# Designing a small helical binder against dihydroneopterin aldolase

The target was a bacterial 7,8-dihydroneopterin aldolase, an enzyme of folate biosynthesis. The binder was a minibinder of 70 residues. Every structure and every effect on binding described here was computed by a structure prediction model, not measured, and real binding may differ.

Target sequence: MMGNLAKLTIANLQLYSYHGVSTEEQQLGGRYEVDAELYYDASCAITSDELAWAVNYADVMACIADVVSAKRRRLIETLARDVADAILERFDQVQTVCIRVRKRTVPAGMVVDFVEAEWRSHRHQ

Starting binder sequence: GRVYSPERREALQRWLDRMGRAYRRLIAQGTLSKEDATDQFIDAAHDVIGAKDPEDKRKIREELLQKYFN

Co-folded model of the target and the binder:
């Protein structure tokens, strides 16, 4: 039972949204990238080869997109936490989730490739 | 959806001015070539403006290069 966990990775899900505290961020929006790593017990899904027992990556991507668009956050740390929490709430098989949120459009008056926040959440049950 | 408004236009102008200055500083410092800095600036500007049509992108590129790097 406490054997191996499968890992589902969603790499660089690209979204446009309006997070941040500055007027420029709120009015212009920006490009965001999300990595999600989900660790879950896949024993039933693997044995049966049934989607009903697996974590459906299409549903995970939709969940992430919904959270990102549902409201504007001031901090990308908050966004990463909210995505992680939503995944744990909606996908019972997931024991641990790690979310990375990158903001590619950074209106700081300096040139940077991105800023990134990472949040890791664990199921307590 | 990128809907234009007076507030959005003002925010865009401030963004362009700020980022244009930032890239000019990198050119002056020798950190980026003029070609690389202008390409990066224009790519970012196209995203923020929401330009998708090739003709619009071309016109925006010409206007921004003249304003910020000429």
């Amino acid at each position: 039972m406490m054997g191996n966990l499968a890992k589902l990775t969603i790499a660089n899900l690209q979204l446009y949204s309006y997070h941040g505290v500055s007027t420029e961020e709120q009015q212009l929006g920006g490009r965001y990238e999300v990595d999600a790593e989900l660790y879950y017990d896949a024993s039933c899904a693997i044995t049966s080869d049934e989607l009903a027992w697996a974590v459906n990556y299409a549903d995970v991507m939709a969940c992430i997109a919904d959270v990102v668009s549902a409201k504007r956050r001031r901090l990308i740390e908050t966004l990463a936490r909210d995505v992680a929490d939503a995944i744990l709430e909606r996908f019972d098989q997931v024991q641990t989730v790690c979310i990375r949120v990158r903001k590619r459009t950074v209106p700081a008056g300096m040139v940077v490739d991105f800023v990134e926040a990472e949040w890791r959440s664990h199921r307590h049950q | 959806g990128r809907v234009y408004s007076p507030e959005r236009r003002e925010a865009l102008q401030r963004w362009l001015d700020r980022m244009g200055r930032a890239y000019r500083r990198l050119i002056a410092q020798g950190t980026l070539s003029k070609e690389d800095a202008t390409d990066q600036f224009i790519d970012a500007a196209h995203d923020v403006i929401g330009a998708k049509d090739p003709e619009d992108k071309r016109k925006i590129r010409e206007e921004l290069l003249q304003k910020y790097f000429n």

## The site and the starting contacts

The site on the target combined a helix carrying E24, Q27 and L28, strand residues Y16 and R31, and a loop running through P107, G109 and V111. In the model, the binder laid its first helix across most of this surface. R14 and R18 formed salt bridges with the target's E24, while A11, L12 and W15 covered its L28. Further along, R18 and R25 hydrogen-bonded to the backbone of the target's loop, and Y23 and L26 sat against V111. The binder's N-terminal R2 met Y16, and D47 on its second helix paired with R31.

Each candidate below carried several substitutions at once and was compared with the parent sequence, meaning the best design up to that point.

## The target's loop and its acidic helix

The first candidate combined A22I, R25Q and D47T. In the parent sequence, A22 lightly brushed the target's G109, M110 and V111, R25 hydrogen-bonded to the backbone of G109, and D47 formed a salt bridge with R31. Together the changes were predicted to impair binding severely, so the parent sequence stayed. The model could not place this candidate reliably, so its new contacts cannot be read. One likely factor is that threonine has no charge to pair with R31.

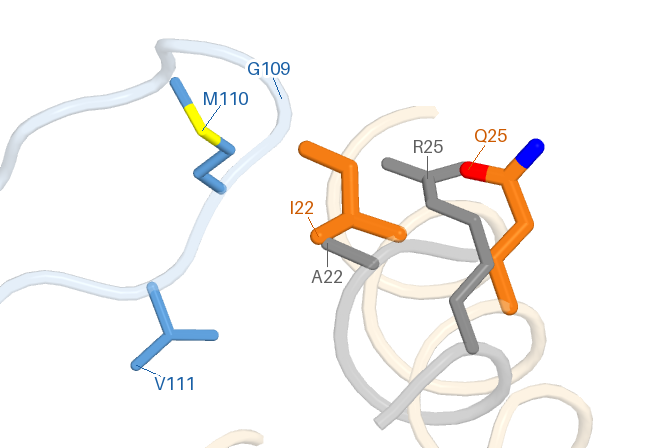
Close-up of A22I and R25Q, with the old side chains gray, the new ones orange and the target's G109, M110 and V111 blue. These views use one predicted model apiece and draw its polar contacts as dashes; only those that persist from model to model count as bonds in the text.

Next came R14K, M19F and Q40N. R14 held the salt bridge to the target's E24, M19 made light contact with the loop from V106 to V111, and Q40 grazed V111. This set, too, was predicted to impair binding by a wide margin, and it was dropped. No dependable pose emerged. Lysine keeps the positive charge, so loss of charge cannot be the explanation; the bulkier, aromatic F19 may have fitted poorly, but nothing isolates it.

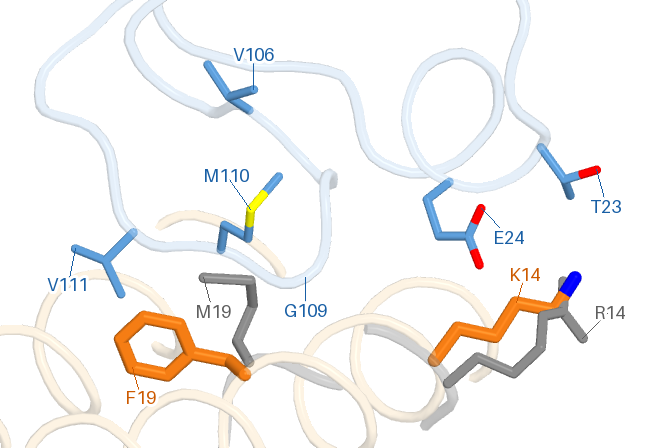
Close-up of M19F and R14K, laid onto the earlier design's pose, near the target's E24, V106, G109 and V111.

The third candidate carried R2D, E7R and A22Q. R2 hydrogen-bonded to the target's Y16 and lay against it, E7 only grazed Q27, and A22 sat lightly by the G109 loop. Binding was predicted to be badly impaired, leaving the parent sequence in place. The arrangement was again too uncertain to interpret. R2D and E7R both reversed a charge, which may have upset the local fit.

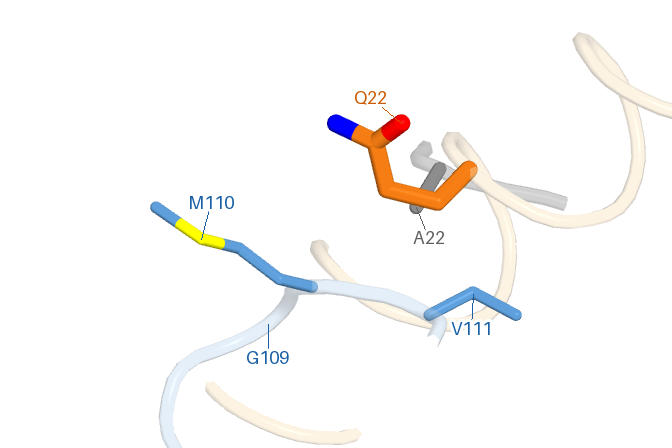
Close-up of A22Q beside the target's G109, M110 and V111.

A11L, Y23V and Q40V were then tried together. A11 nestled against the target's Q27 and L28, Y23 covered V111, and Q40 touched V111 only in passing. The prediction was a large impairment, and the parent sequence was kept. Without a trustworthy pose, the effects cannot be separated. Valine is much smaller than tyrosine, so V23 probably offered less surface to V111.

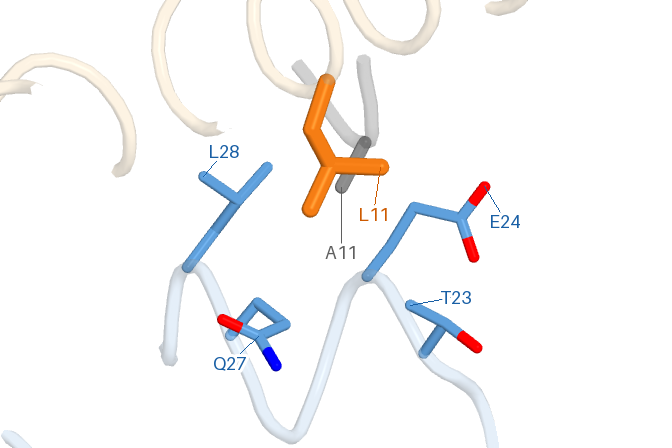
Close-up of A11L near the target's T23, E24, Q27 and L28.

## The R31 strand and the L28 patch

The following candidate combined R8Q, D47E and V48L. R8 and V48 both rested on the target's L28, while D47 paired with R31. This set was predicted to improve binding greatly, and all three substitutions entered the parent sequence. Q8 now hydrogen-bonded to the backbone of Q27 and lay against that residue. E47 kept the salt bridge to R31, and L48 reached T105 as well as L28. Elsewhere, M19 settled on G109, while W15 lost its contact with E24. The larger leucine plausibly helped by covering more nonpolar surface, though the three changes were never separated.

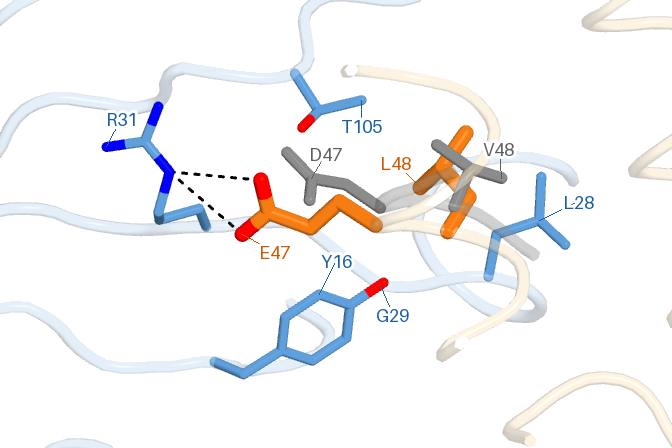
Close-up of V48L and D47E around the target's Y16, L28, R31 and T105.

W15H, R18W and E47K were introduced into this new parent. W15 covered the target's L28 and P107, R18 hydrogen-bonded to the backbone of P107 and lay on G109, and E47 held its salt bridge to R31. The combination was predicted to impair binding drastically, so it went no further. The model lost confidence in the complex. A lysine at position 47 would carry the same charge as R31, so repulsion probably contributed.

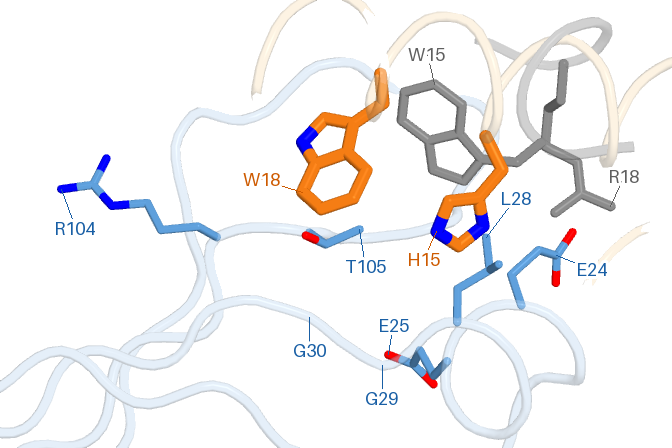
Close-up of W15H and R18W near the target's E24, L28, R104 and T105.

## The Y16 corner

The next set was R2M, Q8M and A22N. R2 rested on the target's Y16, Q8 bonded to the backbone of Q27, and A22 lightly met the G109 loop. Binding was predicted to suffer heavily, and the parent sequence was unchanged. No new contacts could be assigned with confidence. Methionine is nonpolar, so M8 probably could not replace the hydrogen bond made by Q8.

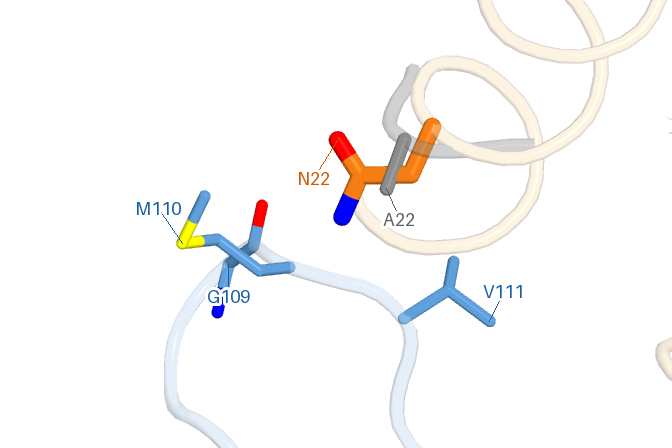
Close-up of A22N facing the target's G109, M110 and V111.

R2A, E7D and L12I followed. Here R2 covered the target's Y16, while E7 and L12 made only slight contact with Q27 and L28 respectively. Again the change was predicted to impair binding strongly, and none of it was kept. The pose was not reliable enough to describe. Alanine is far shorter than arginine and would be expected to leave Y16 less covered.

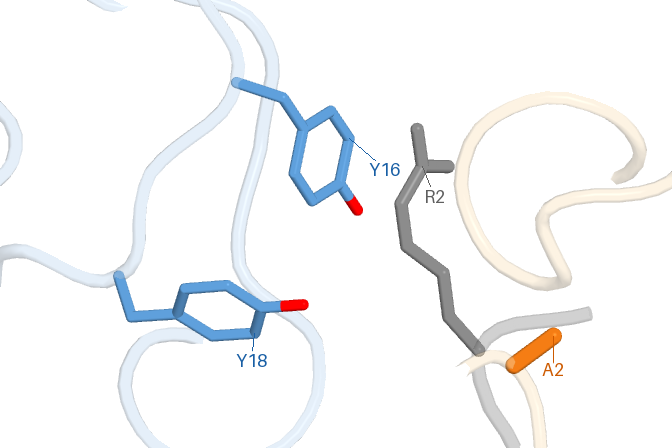
Close-up of R2A, laid onto the earlier design's pose, by the target's Y16 and Y18.

## Around L28 and V111

Another candidate brought together L12Y, R25L and Q40L. All three original residues touched the target only lightly: L12 at L28, R25 at G109 and Q40 at V111. This combination was predicted to impair binding, though less drastically than the other failures so far, and the parent sequence remained. Y12 still only skimmed L28, while L25 and L40 lost steady contact with the target. Y4 gained a contact with L28, and E7 gained a hydrogen bond to Q27. Those gains evidently did not compensate, perhaps because leucine cannot replace the polar side chains of R25 and Q40.

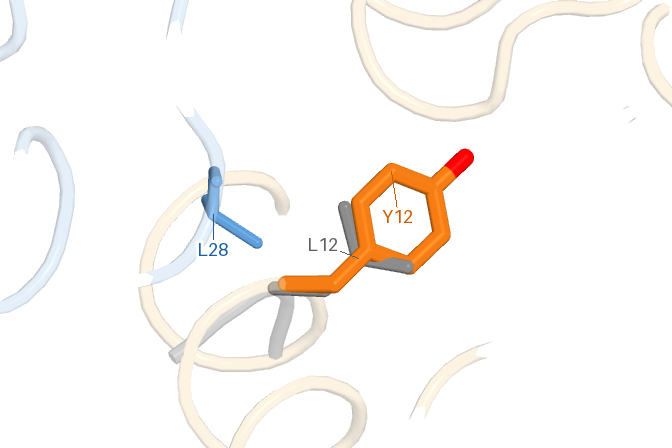
Close-up of L12Y at the target's L28.

G1S, L26N and E62D were tested next. L26 lay against the target's V111; G1 and E62 had no steady contact with the target. The trio was predicted to improve binding, and it was carried forward. N26 still met V111, and S1 and D62 remained away from the interface. Around them, R2 regained its hydrogen bond to Y16, L12 settled more firmly on L28, and M19 moved from G109 to P107. These contacts accompany the gain, but do not show which substitution produced it.

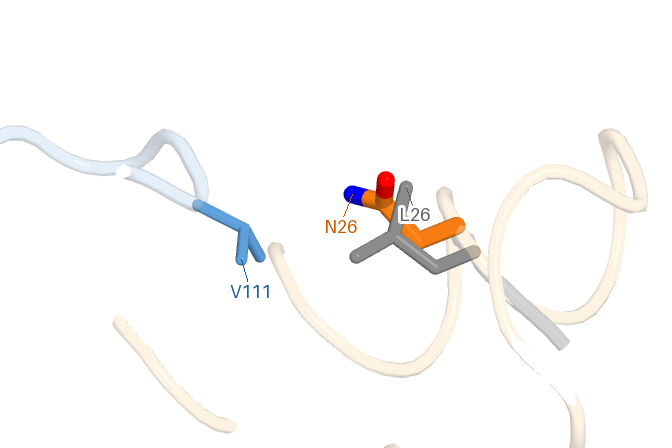
Close-up of L26N against the target's V111.

## From Y16 to the P107 loop

With those changes in the parent sequence, R2M, R14K and L48I were combined. R2 bonded to and covered the target's Y16, R14 held a salt bridge with E24, and L48 sat on L28 and T105. The result was predicted to impair binding severely, and the parent sequence stood. M2 lost Y16, and K14 still touched E24 but without the salt bridge. I48 kept both of its contacts. The hydrogen bond from Q8 to the backbone of Q27 also vanished, as did L12's contact with L28 and W15's with P107. Losing polar contacts at both R2 and R14 probably mattered.

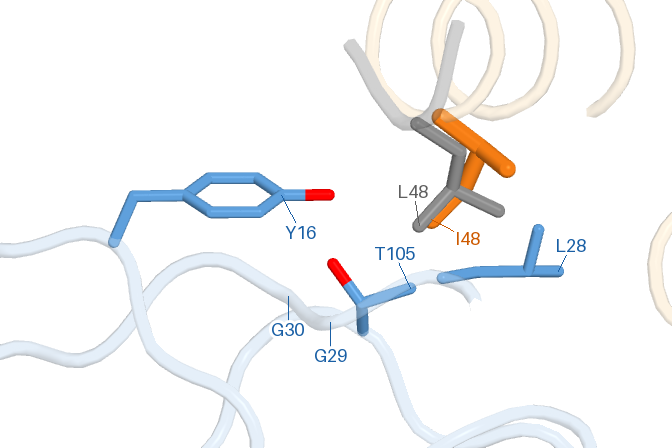
Close-up of L48I near the target's Y16, L28 and T105.

The next candidate carried V3Y, Q8P and R18I. V3 barely met the target's L28, and Q8 bonded to the backbone of Q27. R18 did three jobs: a salt bridge to E24, a hydrogen bond to the backbone of P107 and contact with G109. The changes were predicted to impair binding heavily and were discarded. Y3 made no steady contact, P8 kept only faint ones with Q27 and L28, and I18 just grazed P107 and G109. L12 also came away from L28. Isoleucine has neither the charge nor the hydrogen-bonding ability of arginine, a likely part of the loss.

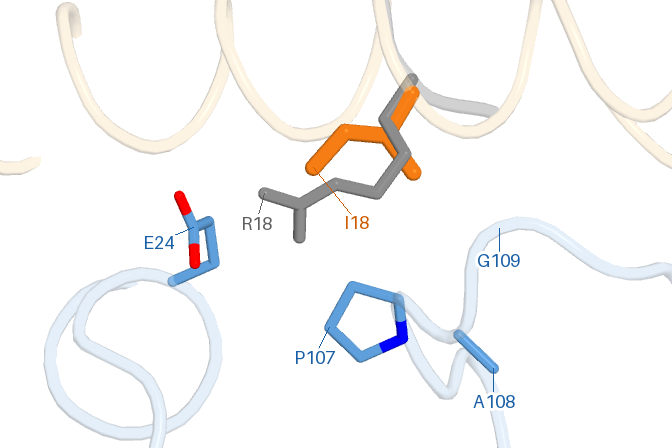
Close-up of R18I beside the target's E24, P107, A108 and G109.

## R31, Q27 and the return to Y16

V3M, L12F and E47R came next. V3 made a slight contact with the target's L28, L12 lay firmly on the same residue, and E47 paired with R31. The prediction was a severe impairment of binding, so the parent sequence was retained. No pose could be trusted. R47 would place like charges together at R31, which probably worked against the complex.

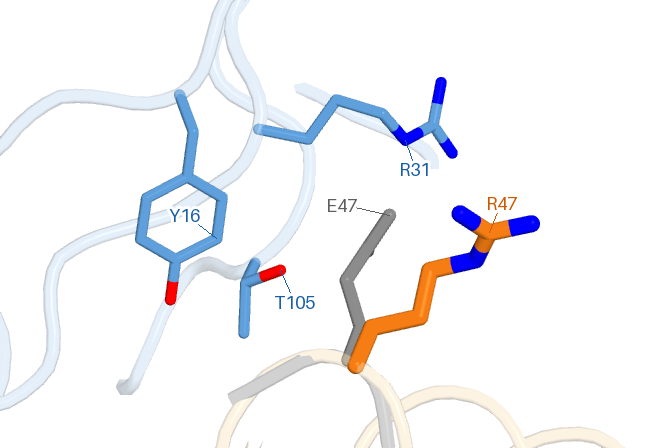
Close-up of E47R, laid onto the earlier design's pose, near the target's Y16, R31 and T105.

Three histidines followed: Q8H, R14H and R25H. Q8 and R25 bonded to the target's backbone at Q27 and G109, and R14 held the salt bridge to E24. Binding was predicted to be greatly impaired, and the histidines were not kept. H8 shifted to L28, H14 kept only a hydrogen bond to E24, and H25 lost steady contact. R18 gained contacts with A108, and M19 returned from P107 to G109, but R2 lost its hydrogen bond to Y16. Histidine is usually mostly uncharged near neutral pH, so it is a weaker partner for E24 than arginine.

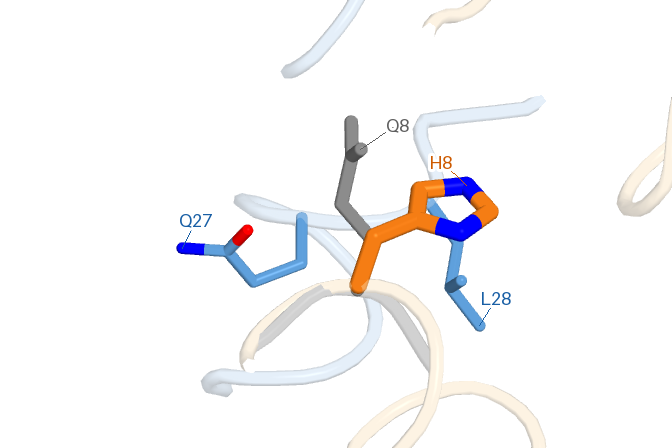
Close-up of Q8H near the target's Q27 and L28.

R2E, E7L and Q8M were then combined. R2 bonded to and covered the target's Y16, E7 lightly touched Q27, and Q8 bonded to the backbone of Q27. This was predicted to impair binding severely, and the parent sequence held. The model gave no reliable view of the new side chains. As before, methionine probably could not replace the polar contact made by Q8.

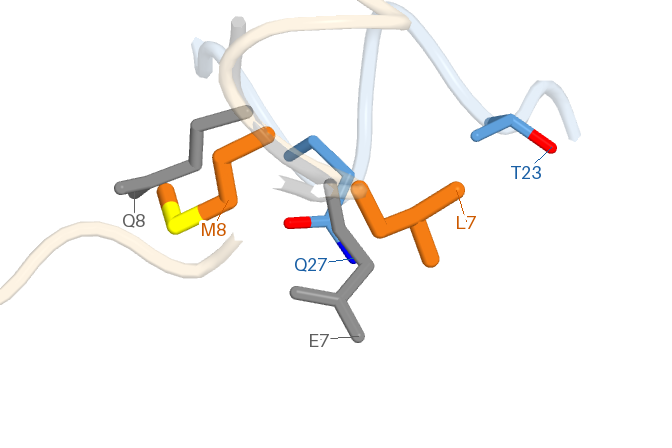
Close-up of Q8M and E7L, laid onto the earlier design's pose, by the target's T23 and Q27.

The last candidate contained R2V, E7D and E47D. R2 met the target's Y16, E7 grazed Q27, and E47 both paired with R31 and lay against it. Together they were predicted to impair binding by a large margin, and they were rejected. V2 lost Y16 altogether, D7 still grazed Q27, and D47 kept the salt bridge but not the broader contact. Nonpolar valine cannot make the hydrogen bond that R2 made, a plausible contributor.

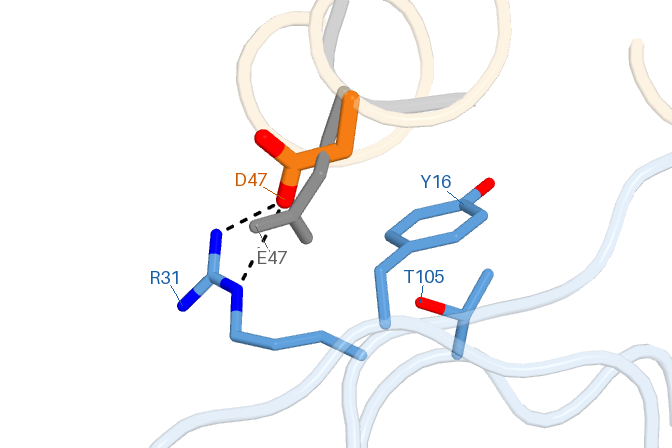
Close-up of E47D near the target's Y16, R31 and T105.

## The best design and what this target wants

The overall best was the parent sequence that already carried R8Q, D47E, V48L, G1S, L26N and E62D. It is predicted to improve binding greatly over the starting design.

Final binder sequence: SRVYSPEQREALQRWLDRMGRAYRRNIAQGTLSKEDATDQFIDAAHELIGAKDPEDKRKIRDELLQKYFN

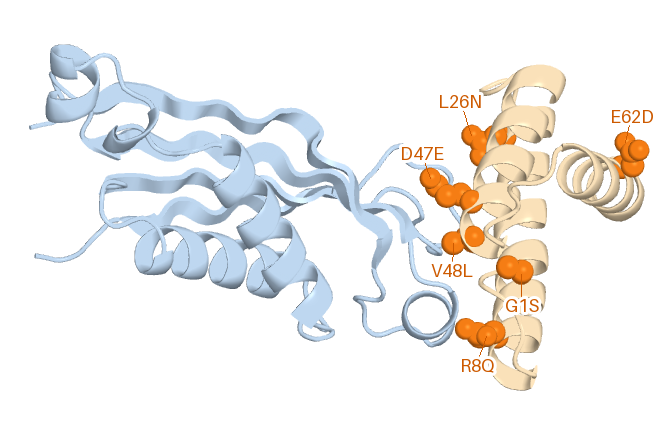
The whole final complex, with the target pale blue, the binder pale orange and the side chains that differ from the start shown as orange spheres.

The predictions favor matching charge at two points. The target's acidic E24 was served by arginine at binder positions 14 and 18; lysine or histidine at 14, and tryptophan or isoleucine at 18, appeared only in candidates that fared worse. The target's basic R31 wants an acidic partner at position 47. Glutamate was in the best design, aspartate could also form the salt bridge, and threonine, lysine and arginine all came with large losses.

At Y16, arginine at position 2 is favored: aspartate, glutamate, alanine, valine and methionine all coincided with severe impairment. Near Q27, glutamine at position 8 is favored over methionine, proline or histidine. Arginine at 25, which reaches the backbone of G109, also looks worth keeping.

The nonpolar surface around L28, T105 and P107 suits leucine at 12 and 48 and tryptophan at 15. Isoleucine at 48 kept its contacts in a failed candidate, so its own effect is unclear. Near G109 and V111, the predictions favor keeping the small A22 and the aromatic Y23, while asparagine at 26 was tolerated within an improved set.

The main things to avoid are a positive charge facing R31, loss of the arginines near E24 and Y16, and larger side chains at 22. Because substitutions always came in groups, these are preferences to test one at a time, not proven rules.